Side-chain recognition between a nanobody and an endonuclease

The target was an endonuclease, an enzyme that cuts within nucleic acid chains, possibly represented here by a single domain. Its site combined the end of a helix, the adjoining loops and the edge of a strand. The binder was a 113-residue nanobody.

Target sequence: MKIVWHSLPDFPDYEINRMGQIRRKSTGRVLKPFDDRRGYLRVSLNGKNVKVHILVAKMFVPNPHGYPIVDHKKGNKHDNRASQLEWCTIAENTRRAHALGLYPPPQEER

Starting nanobody: QVQLQESGGGLVQPGGSLRLSCAASGTSSLSYDVGWYRQAPGKERELVASITLAGNTEYAESVEGRFTISRDNVKNTLYLQMNSLKPEDTAMYYCRDVFNGSWGQGTQVTVSS

The two are predicted to dock like this:
């Protein structure tokens, strides 16, 4: 399977793939994400801490209706492959978290 | 921020083809998701097709197989190739940058005999 890397438009010094890996374009160094206190993986891009699942979803998961929330289909916040993410409404995100017995997600994600 | 200009609309007979273009101008480029939407008189605006920056597409069922969305990220331009046009495709067509919320002013497509 060939890994395809795409430039991030908001962070042009970095590339991302559909497996949720992010690398610095100039060196090819794959960044090591860190867990925030709520279980989401983040990377530091030019000094800004950005959620990995948001970057992956913006790049690879269509959002034609403009839904505000990126959700993990199976509730695993560390699984940021594009195939495991979907755009949804706030109501759908809340229903899924409750049905899976998971912590409630934050009301506003940035 | 992003200024979007649609072009390529017109009057065409059933079974004909048109190619719509949407150019972004100003200091910004098309961002992540961009798409084509349409609104016929008296109807709600509806999705026609969308495409992510990585090239992943979605189509409305009514146009799948007949319409093809594409983007040129170097030229900052979004396209819609419309084949096998039907009278039901008559509408004002708009491009949209989904994450910026920007809409173009629209281009009219009229399919009539």
């Amino acid at each position: 399977m060939k890994i395809v890397w795409h430039s991030l438009p908001d962070f042009p010094d970095y590339e991302i793939n559909r497996m949720g890996q992010i690398r610095r374009k100039s060196t090819g160094r794959v960044l090591k994400p860190f867990d925030d206190r709520r279980g989401y993986l983040r990377v530091s891009l030019n000094g800004k801490n950005v959620k990995v699942h948001i970057l992956v979803a913006k790049m690879f998961v269509p959002n034609p209706h403009g839904y505000p929330i990126v959700d993990h289909k199976k509730g695993n916040k560390h699984d940021n492959r594009a195939s495991q993410l979907e755009w949804c409404t706030i109501a759908e995100n809340t229903r899924r978290a409750h049905a899976l017995g998971l912590y409630p997600p934050p009301q506003e994600e940035r | 921020q992003v200024q979007l200009q649609e072009s390529g609309g017109g009057l065409v007979q059933p079974g004909g083809s048109l190619r719509l273009s949407c150019a972004a101008s100003g200091t910004s480029s098309l961002s992540y998701d961009v798409g084509w939407y349409r609104q016929a008189p008296g109807k709600e605006r509806e999705l026609v097709a969308s495409i992510t920056l990585a090239g992943n597409t979605e189509y409305a069922e009514s146009v799948e197989g007949r319409f093809t969305i594409s983007r040129d990220n170097v030229k900052n331009t979004l396209y819609l190739q419309m084949n096998s046009l039907k009278p039901e495709d008559t509408a004002m067509y708009y491009c949209r940058d989904v994450f910026n919320g920007s809409w173009g002013q629209g281009t009219q497509v009229t399919v009539s005999s």

Residues are numbered sequentially along each chain, without an antibody numbering scheme. All structures were modelled, and every effect on binding was a computational judgment of the predicted interface, never a measurement.

At the start, the nanobody's CDR1 placed Tyr32 against target Pro9, Asp10, Lys58 and Met59. CDR2 met target Pro9, Met59, Phe60 and Pro62, while Phe99 of CDR3 lay against target Lys58, Asn63 and Trp87. Framework residues Tyr37 and Leu47 flanked target Pro64.

The first step, D33V+V98S, was expected to reduce affinity greatly. No reliable pose emerged. In CDR1, Asp33 had hydrogen-bonded to the backbone of target Asn63, which a valine side chain cannot do, whereas Val98 in CDR3 had only grazed the target. The lost bond was a plausible cause, and the starting design remained the current lead.

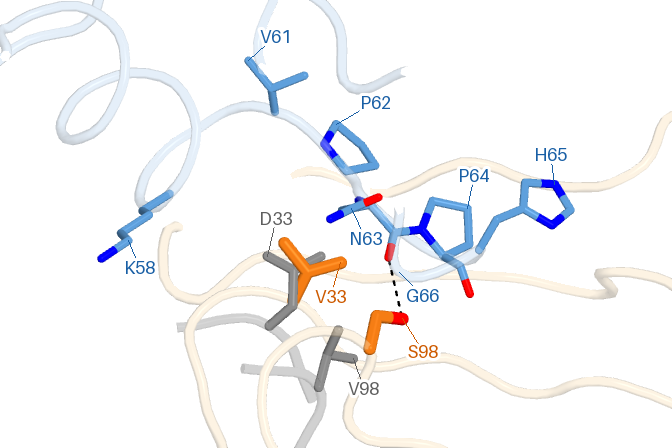
D33V+V98S near target Pro62, Asn63 and Pro64, with old side chains gray, new ones orange and target residues blue. Throughout, dashed lines are the polar contacts of just the one model drawn; the description keeps to bonds found in a majority of the models.

N56D+E58K, both in CDR2, was expected to enhance affinity greatly. Two marginal residues became real contacts: Asp56 formed a salt bridge with target Arg18 and lay against Phe60 and Pro62, and the nanobody's Lys58 reached target Pro64. Charge pairing and the long lysine chain could both have contributed. This design became the current lead.

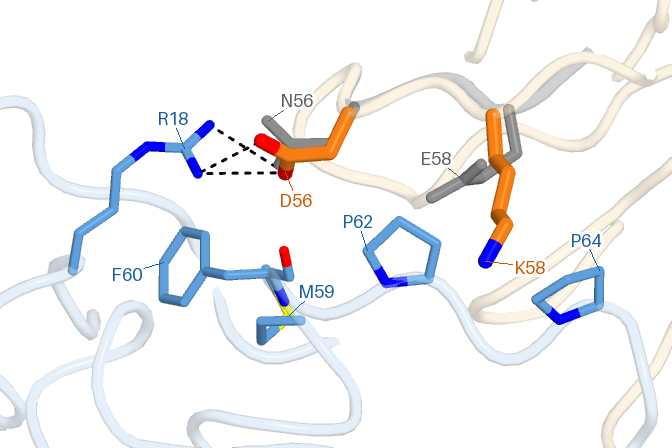
N56D+E58K with target Arg18, Phe60, Pro62 and Pro64.

T52M+D56M was expected to hurt and was dropped. In CDR2, Met52 spread over target Phe60, Val61 and Pro62 but lacked threonine's hydrogen bond to the Met59 backbone. Met56 gave up the salt bridge, and several neighbouring contacts loosened. The added nonpolar bulk apparently did not repay these losses.

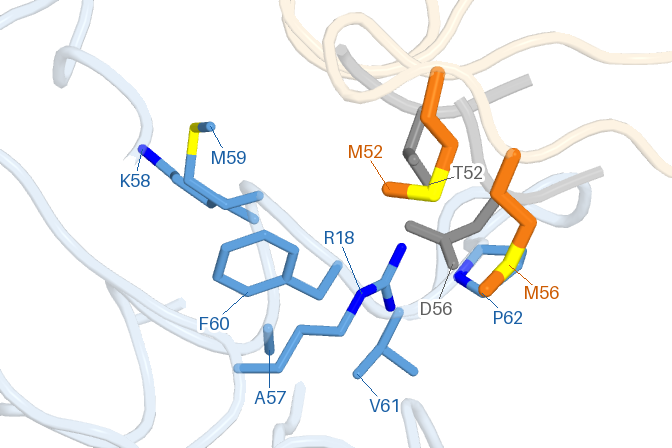
T52M+D56M with target Arg18, Met59, Phe60 and Pro62.

For D56G+V98T, the prediction was a large loss of affinity, so the current lead stood. Gly56 lost the salt bridge and most of its contact with target Phe60 and Pro62. Thr98 touched target Pro64, but the nanobody's Phe99 left target Asn63 and Trp87. Glycine may have made CDR2 too flexible, though either substitution could have been responsible.

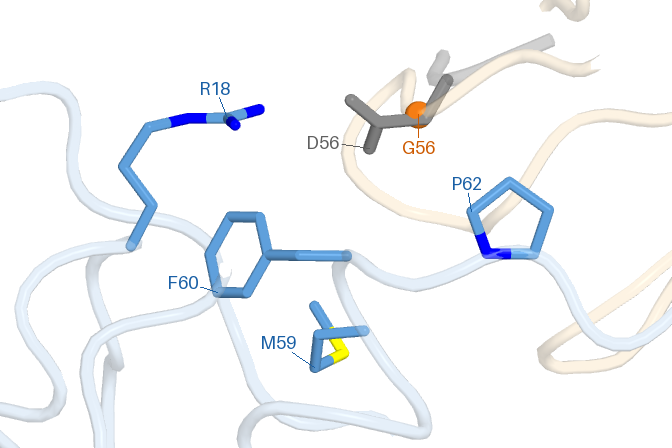
D56G with target Arg18, Phe60 and Pro62.

L53T+F99L was expected to hurt badly and was discarded. It gave no dependable pose. Leu53 in CDR2 had covered target Pro9 and Met59, and Phe99 had spanned target Lys58, Asn63 and Trp87. Both replacements were smaller, and leucine lacked a flat aromatic face, but their effects could not be separated.

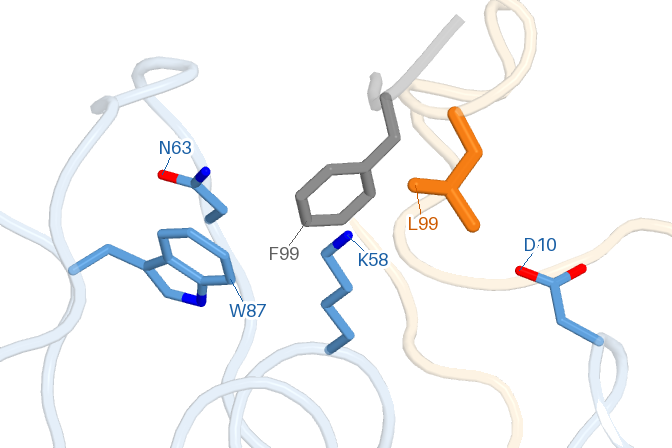
F99L with target Lys58, Asn63 and Trp87.

Y32F+D56N was expected to reduce affinity sharply and was set aside. Again the pose was uncertain. These conservative substitutions removed the hydroxyl that had bonded to target Asp10 and the charge that had paired with target Arg18, suggesting that similar shapes were not enough.

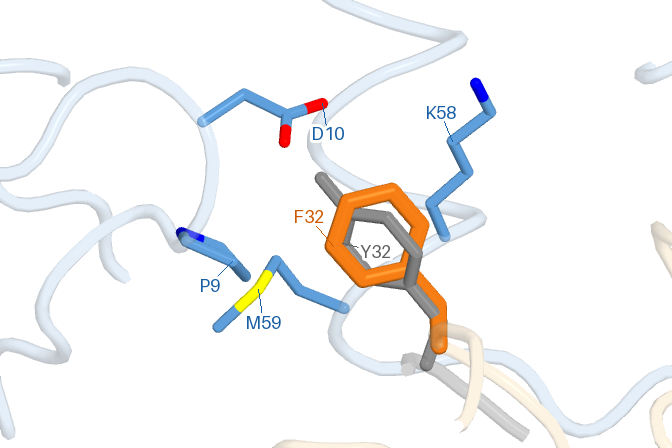
Y32F with target Pro9, Asp10, Lys58 and Met59.

D33Q+L53Y was expected to enhance affinity and became the current lead. Asp33 had bonded only to the backbone of target Asn63, whereas Gln33 bonded to that of Ala57, Lys58, Val61 and Asn63. Helix ends expose backbone carbonyls, and a longer amide that both donates and accepts hydrogen bonds suits them. Tyr53 kept leucine's partners, target Pro9 and Met59. The contacts therefore pointed to glutamine, although it was not tested alone.

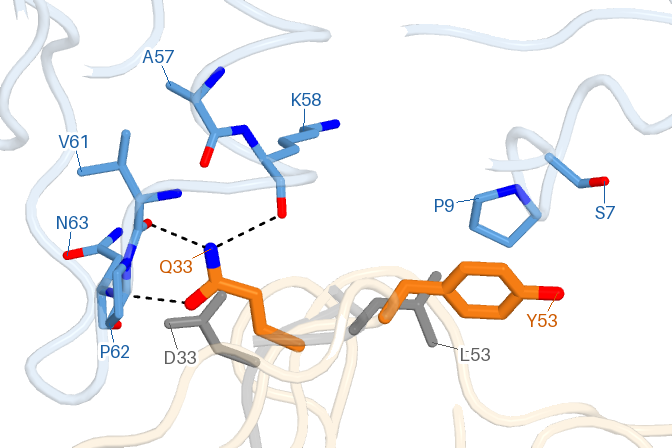
D33Q+L53Y with target Pro9, Ala57, Lys58, Val61 and Asn63.

The CDR3 pair V98I+G101K was expected to help, and both substitutions were carried forward in the current lead. Ile98 rested on target Asn63 as valine had, and position 101 made no lasting contact before or after. The contacts did not explain the gain.

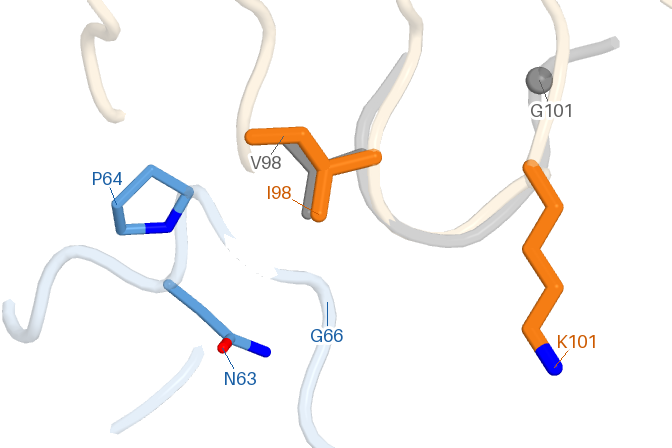
V98I+G101K with target Asn63, Pro64 and Gly66.

D56P+F99Y was expected to leave affinity about unchanged and was not adopted. Pro56 lost the salt bridge but lay against target Phe60 and Pro62. Tyr99 gained a hydrogen bond to target Lys58 while leaving Asn63 and Trp87. The salt bridge thus appeared replaceable, perhaps because proline offered compact packing and rigidity.

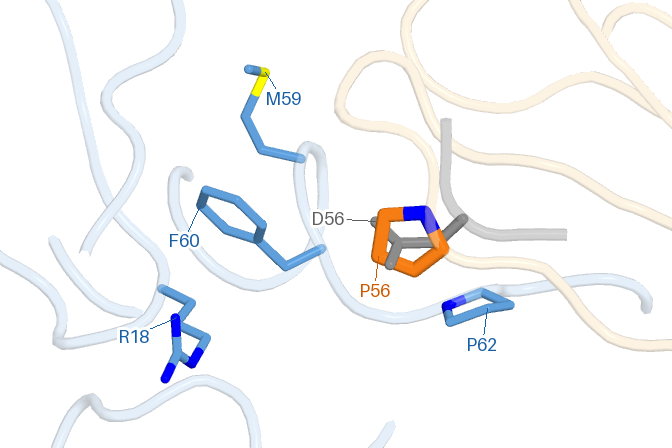
D56P with target Arg18, Phe60 and Pro62.

With Y32S+S50D, affinity was expected to fall steeply, and the current lead was kept. Ser32 bonded to the backbone of target Lys58 but surrendered the ring's broad packing and the bond to Asp10. Asp50 in CDR2 moved against target Pro64, a poor partner for a charge. Both changes could have been costly.

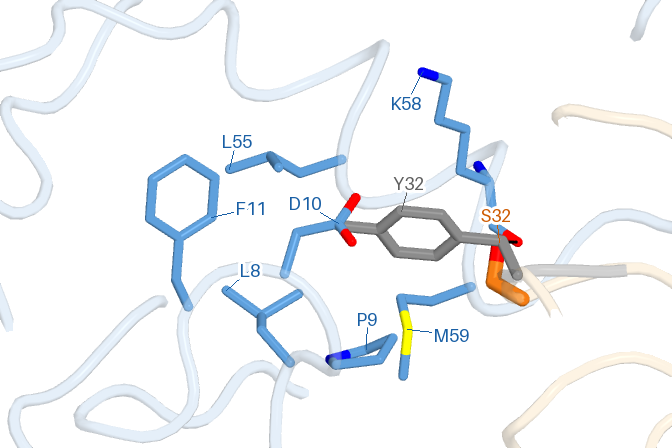
Y32S with target Pro9, Asp10, Lys58 and Met59.

Y32F+T52Y was expected to hurt greatly and was not retained. Phe32 still covered target Pro9, Lys58 and Met59 but no longer engaged Asp10. Tyr52 lost the bond to the target's Met59 backbone, and the nanobody's Ala54 and Asp56 came away from target Phe60. Missing hydrogen bonds and crowding in CDR2 were both plausible causes.

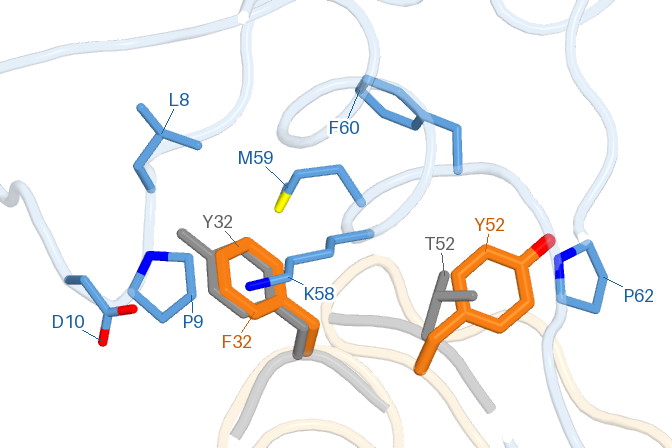
Y32F+T52Y with target Pro9, Asp10, Met59 and Phe60.

Y32W+Y53F was expected to make little difference, leaving the current lead in place. Trp32 kept tyrosine's contacts, including the hydrogen bond to target Asp10, and added Leu8 and Leu55. Phe53 still covered target Pro9 and Met59. Tryptophan, like tyrosine, combines a ring with a donor, which probably explained its acceptance.

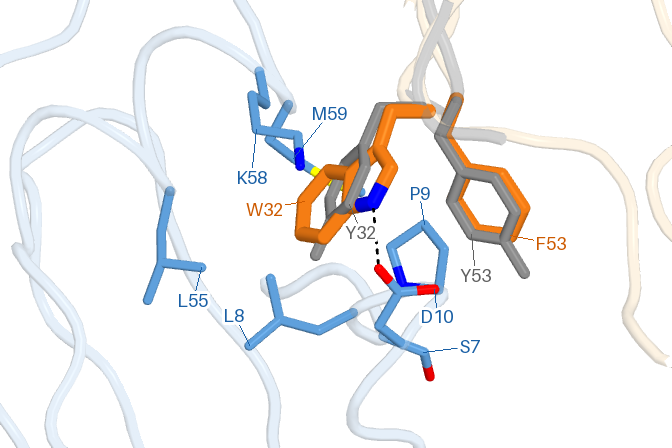
Y32W+Y53F with target Leu8, Pro9, Asp10, Leu55 and Met59.

A large drop in affinity was expected from Y32N+F99Y, which was rejected. Asn32 only brushed target Pro9, Lys58 and Met59 and lost Asp10, while Tyr99 retained only target Lys58. Since F99Y had been tolerated alongside D56P, the missing ring at position 32 was the likelier cause.

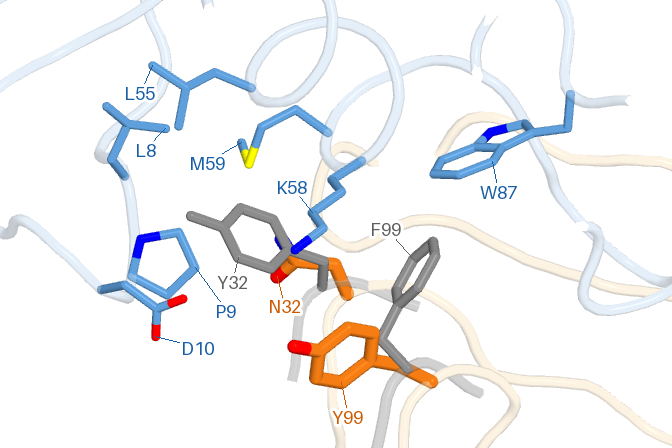
Y32N+F99Y with target Pro9, Asp10, Lys58, Met59 and Trp87.

Q33L+R96L was expected to reduce affinity greatly and went no further. Leu33 lay against target Pro62 and Asn63 but could make none of glutamine's backbone hydrogen bonds. In CDR3, Leu96 lost arginine's bond to the backbone of target Pro64. Nonpolar side chains presumably left these polar groups poorly satisfied.

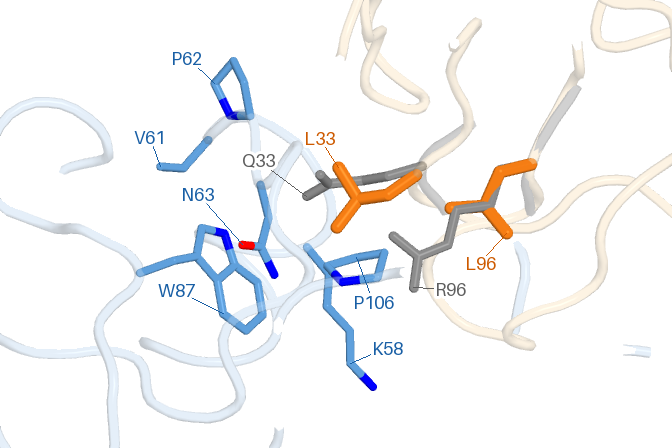
Q33L+R96L with target Lys58, Val61, Pro62 and Asn63, the old binder being superimposed on the new pose.

Y53T+D56P was expected to have little net effect, so the current lead stayed. Thr53 still reached target Pro9 and Met59, and Pro56 again traded the salt bridge for contact with target Phe60 and Pro62. Threonine's acceptance here suggested that F99L had driven the earlier loss with L53T, although the surrounding sequence differed.

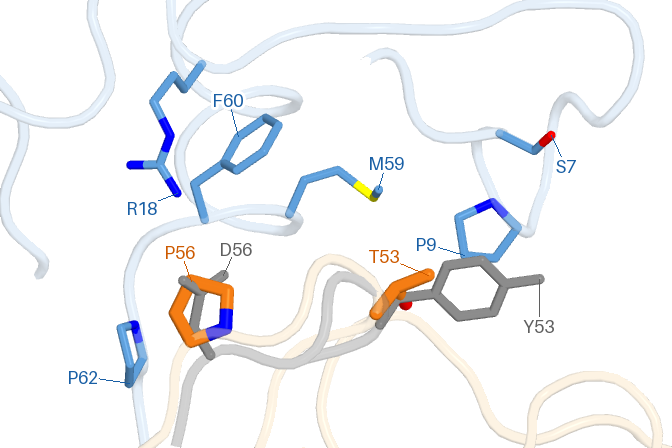
Y53T+D56P with target Pro9, Arg18, Met59 and Phe60.

For Y53F+R96E, affinity was expected to hold steady, and the pair was not taken up. Phe53 preserved the contacts with target Pro9 and Met59, while Glu96 lost the bond to target Pro64. That bond seemed dispensable, which implicated Q33L in the loss with Q33L+R96L.

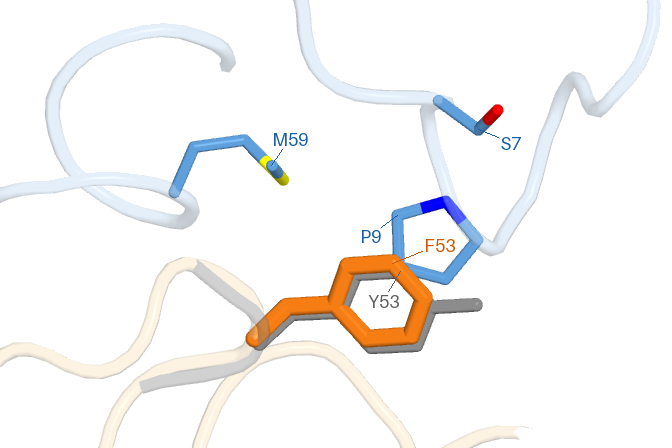
Y53F with target Ser7, Pro9 and Met59.

A54Y+K58M, both in CDR2, was expected to hurt and was abandoned. Tyr54 kept target His6, exchanged Phe60 for Met59 and bonded to the Ser7 backbone. Met58 added target Pro62 to Pro64. However, the nanobody's Thr52 and Tyr53 lost their hydrogen bond and packing, respectively, with target Met59, suggesting that the bulky ring displaced the loop.

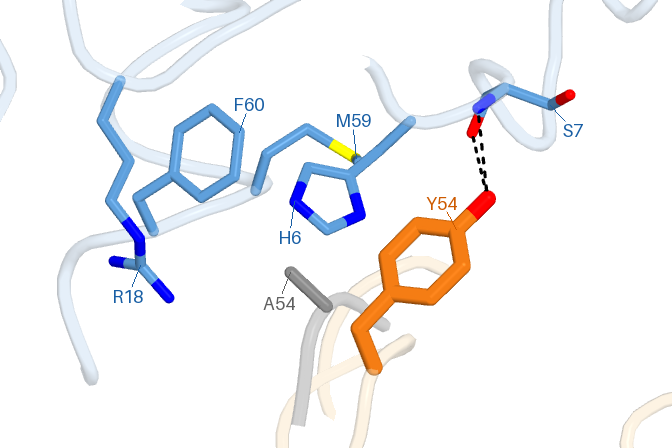
A54Y with target His6, Ser7, Met59 and Phe60.

S50Q+F99R was expected to reduce affinity and was not kept. Gln50 took up contact with target Pro64 as the nanobody's Lys58 lost it. Arg99 held none of phenylalanine's partners, perhaps because a flexible cation was ill suited to lie beside target Lys58.

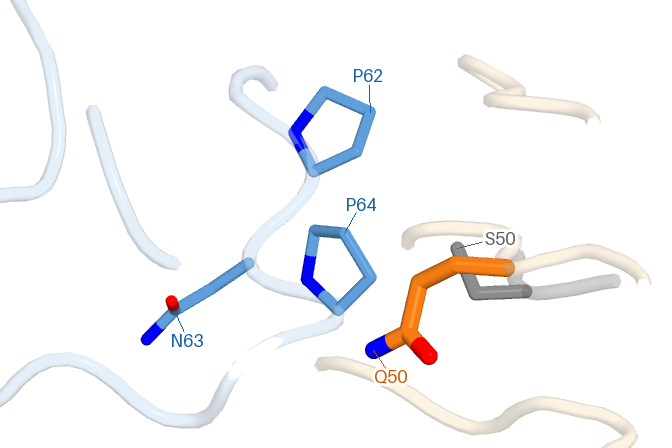
S50Q with target Pro62, Asn63 and Pro64.

The best design overall carried D33Q+L53Y+N56D+E58K+V98I+G101K. It had a confidently modelled interface and was expected to bind far more strongly than the starting nanobody.

Final nanobody: QVQLQESGGGLVQPGGSLRLSCAASGTSSLSYQVGWYRQAPGKERELVASITYAGDTKYAESVEGRFTISRDNVKNTLYLQMNSLKPEDTAMYYCRDIFNKSWGQGTQVTVSS

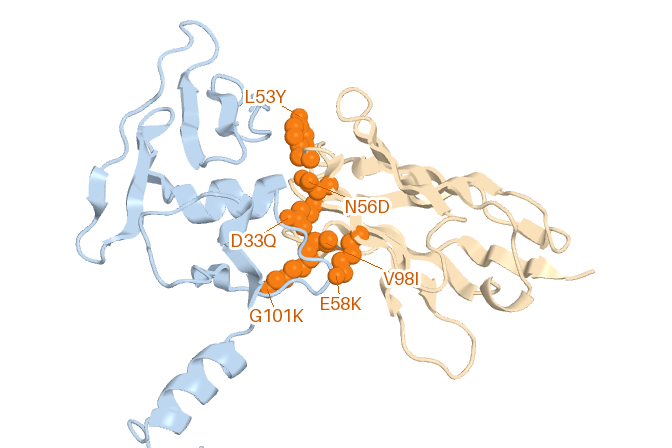
The final complex, with the target pale blue, the nanobody pale orange and side chains differing from the start as orange spheres.

Although paired substitutions left individual effects uncertain, the predictions favored two main anchors on the nanobody. Position 32 called for an aromatic hydrogen-bond donor, tyrosine or tryptophan, to cover target Pro9, Lys58 and Met59 and bond to Asp10. Position 33 favored glutamine against the target backbone at the helix end.

In CDR2, the predictions favored small residues at 52 and 54, with Thr52 bonding to target Met59, and either aspartate at 56 facing target Arg18 or a compact proline. The nanobody's Lys58 joined Tyr37 and Leu47 around target Pro64. CDR3 fared best with Ile98 beside target Asn63, accompanied by Lys101, and an aromatic ring at 99 against target Lys58. Positions 53 and 96 appeared tolerant.

The predictions argued against losing the ring or donor at 32, aliphatic residues at 33, bulk at 52 or 54, glycine, methionine or asparagine at 56, and nonaromatic residues at 99. Both replacements of Ser50 also came with predicted losses. Extra packing was generally not favored when it came at the expense of hydrogen bonds to the target's backbone.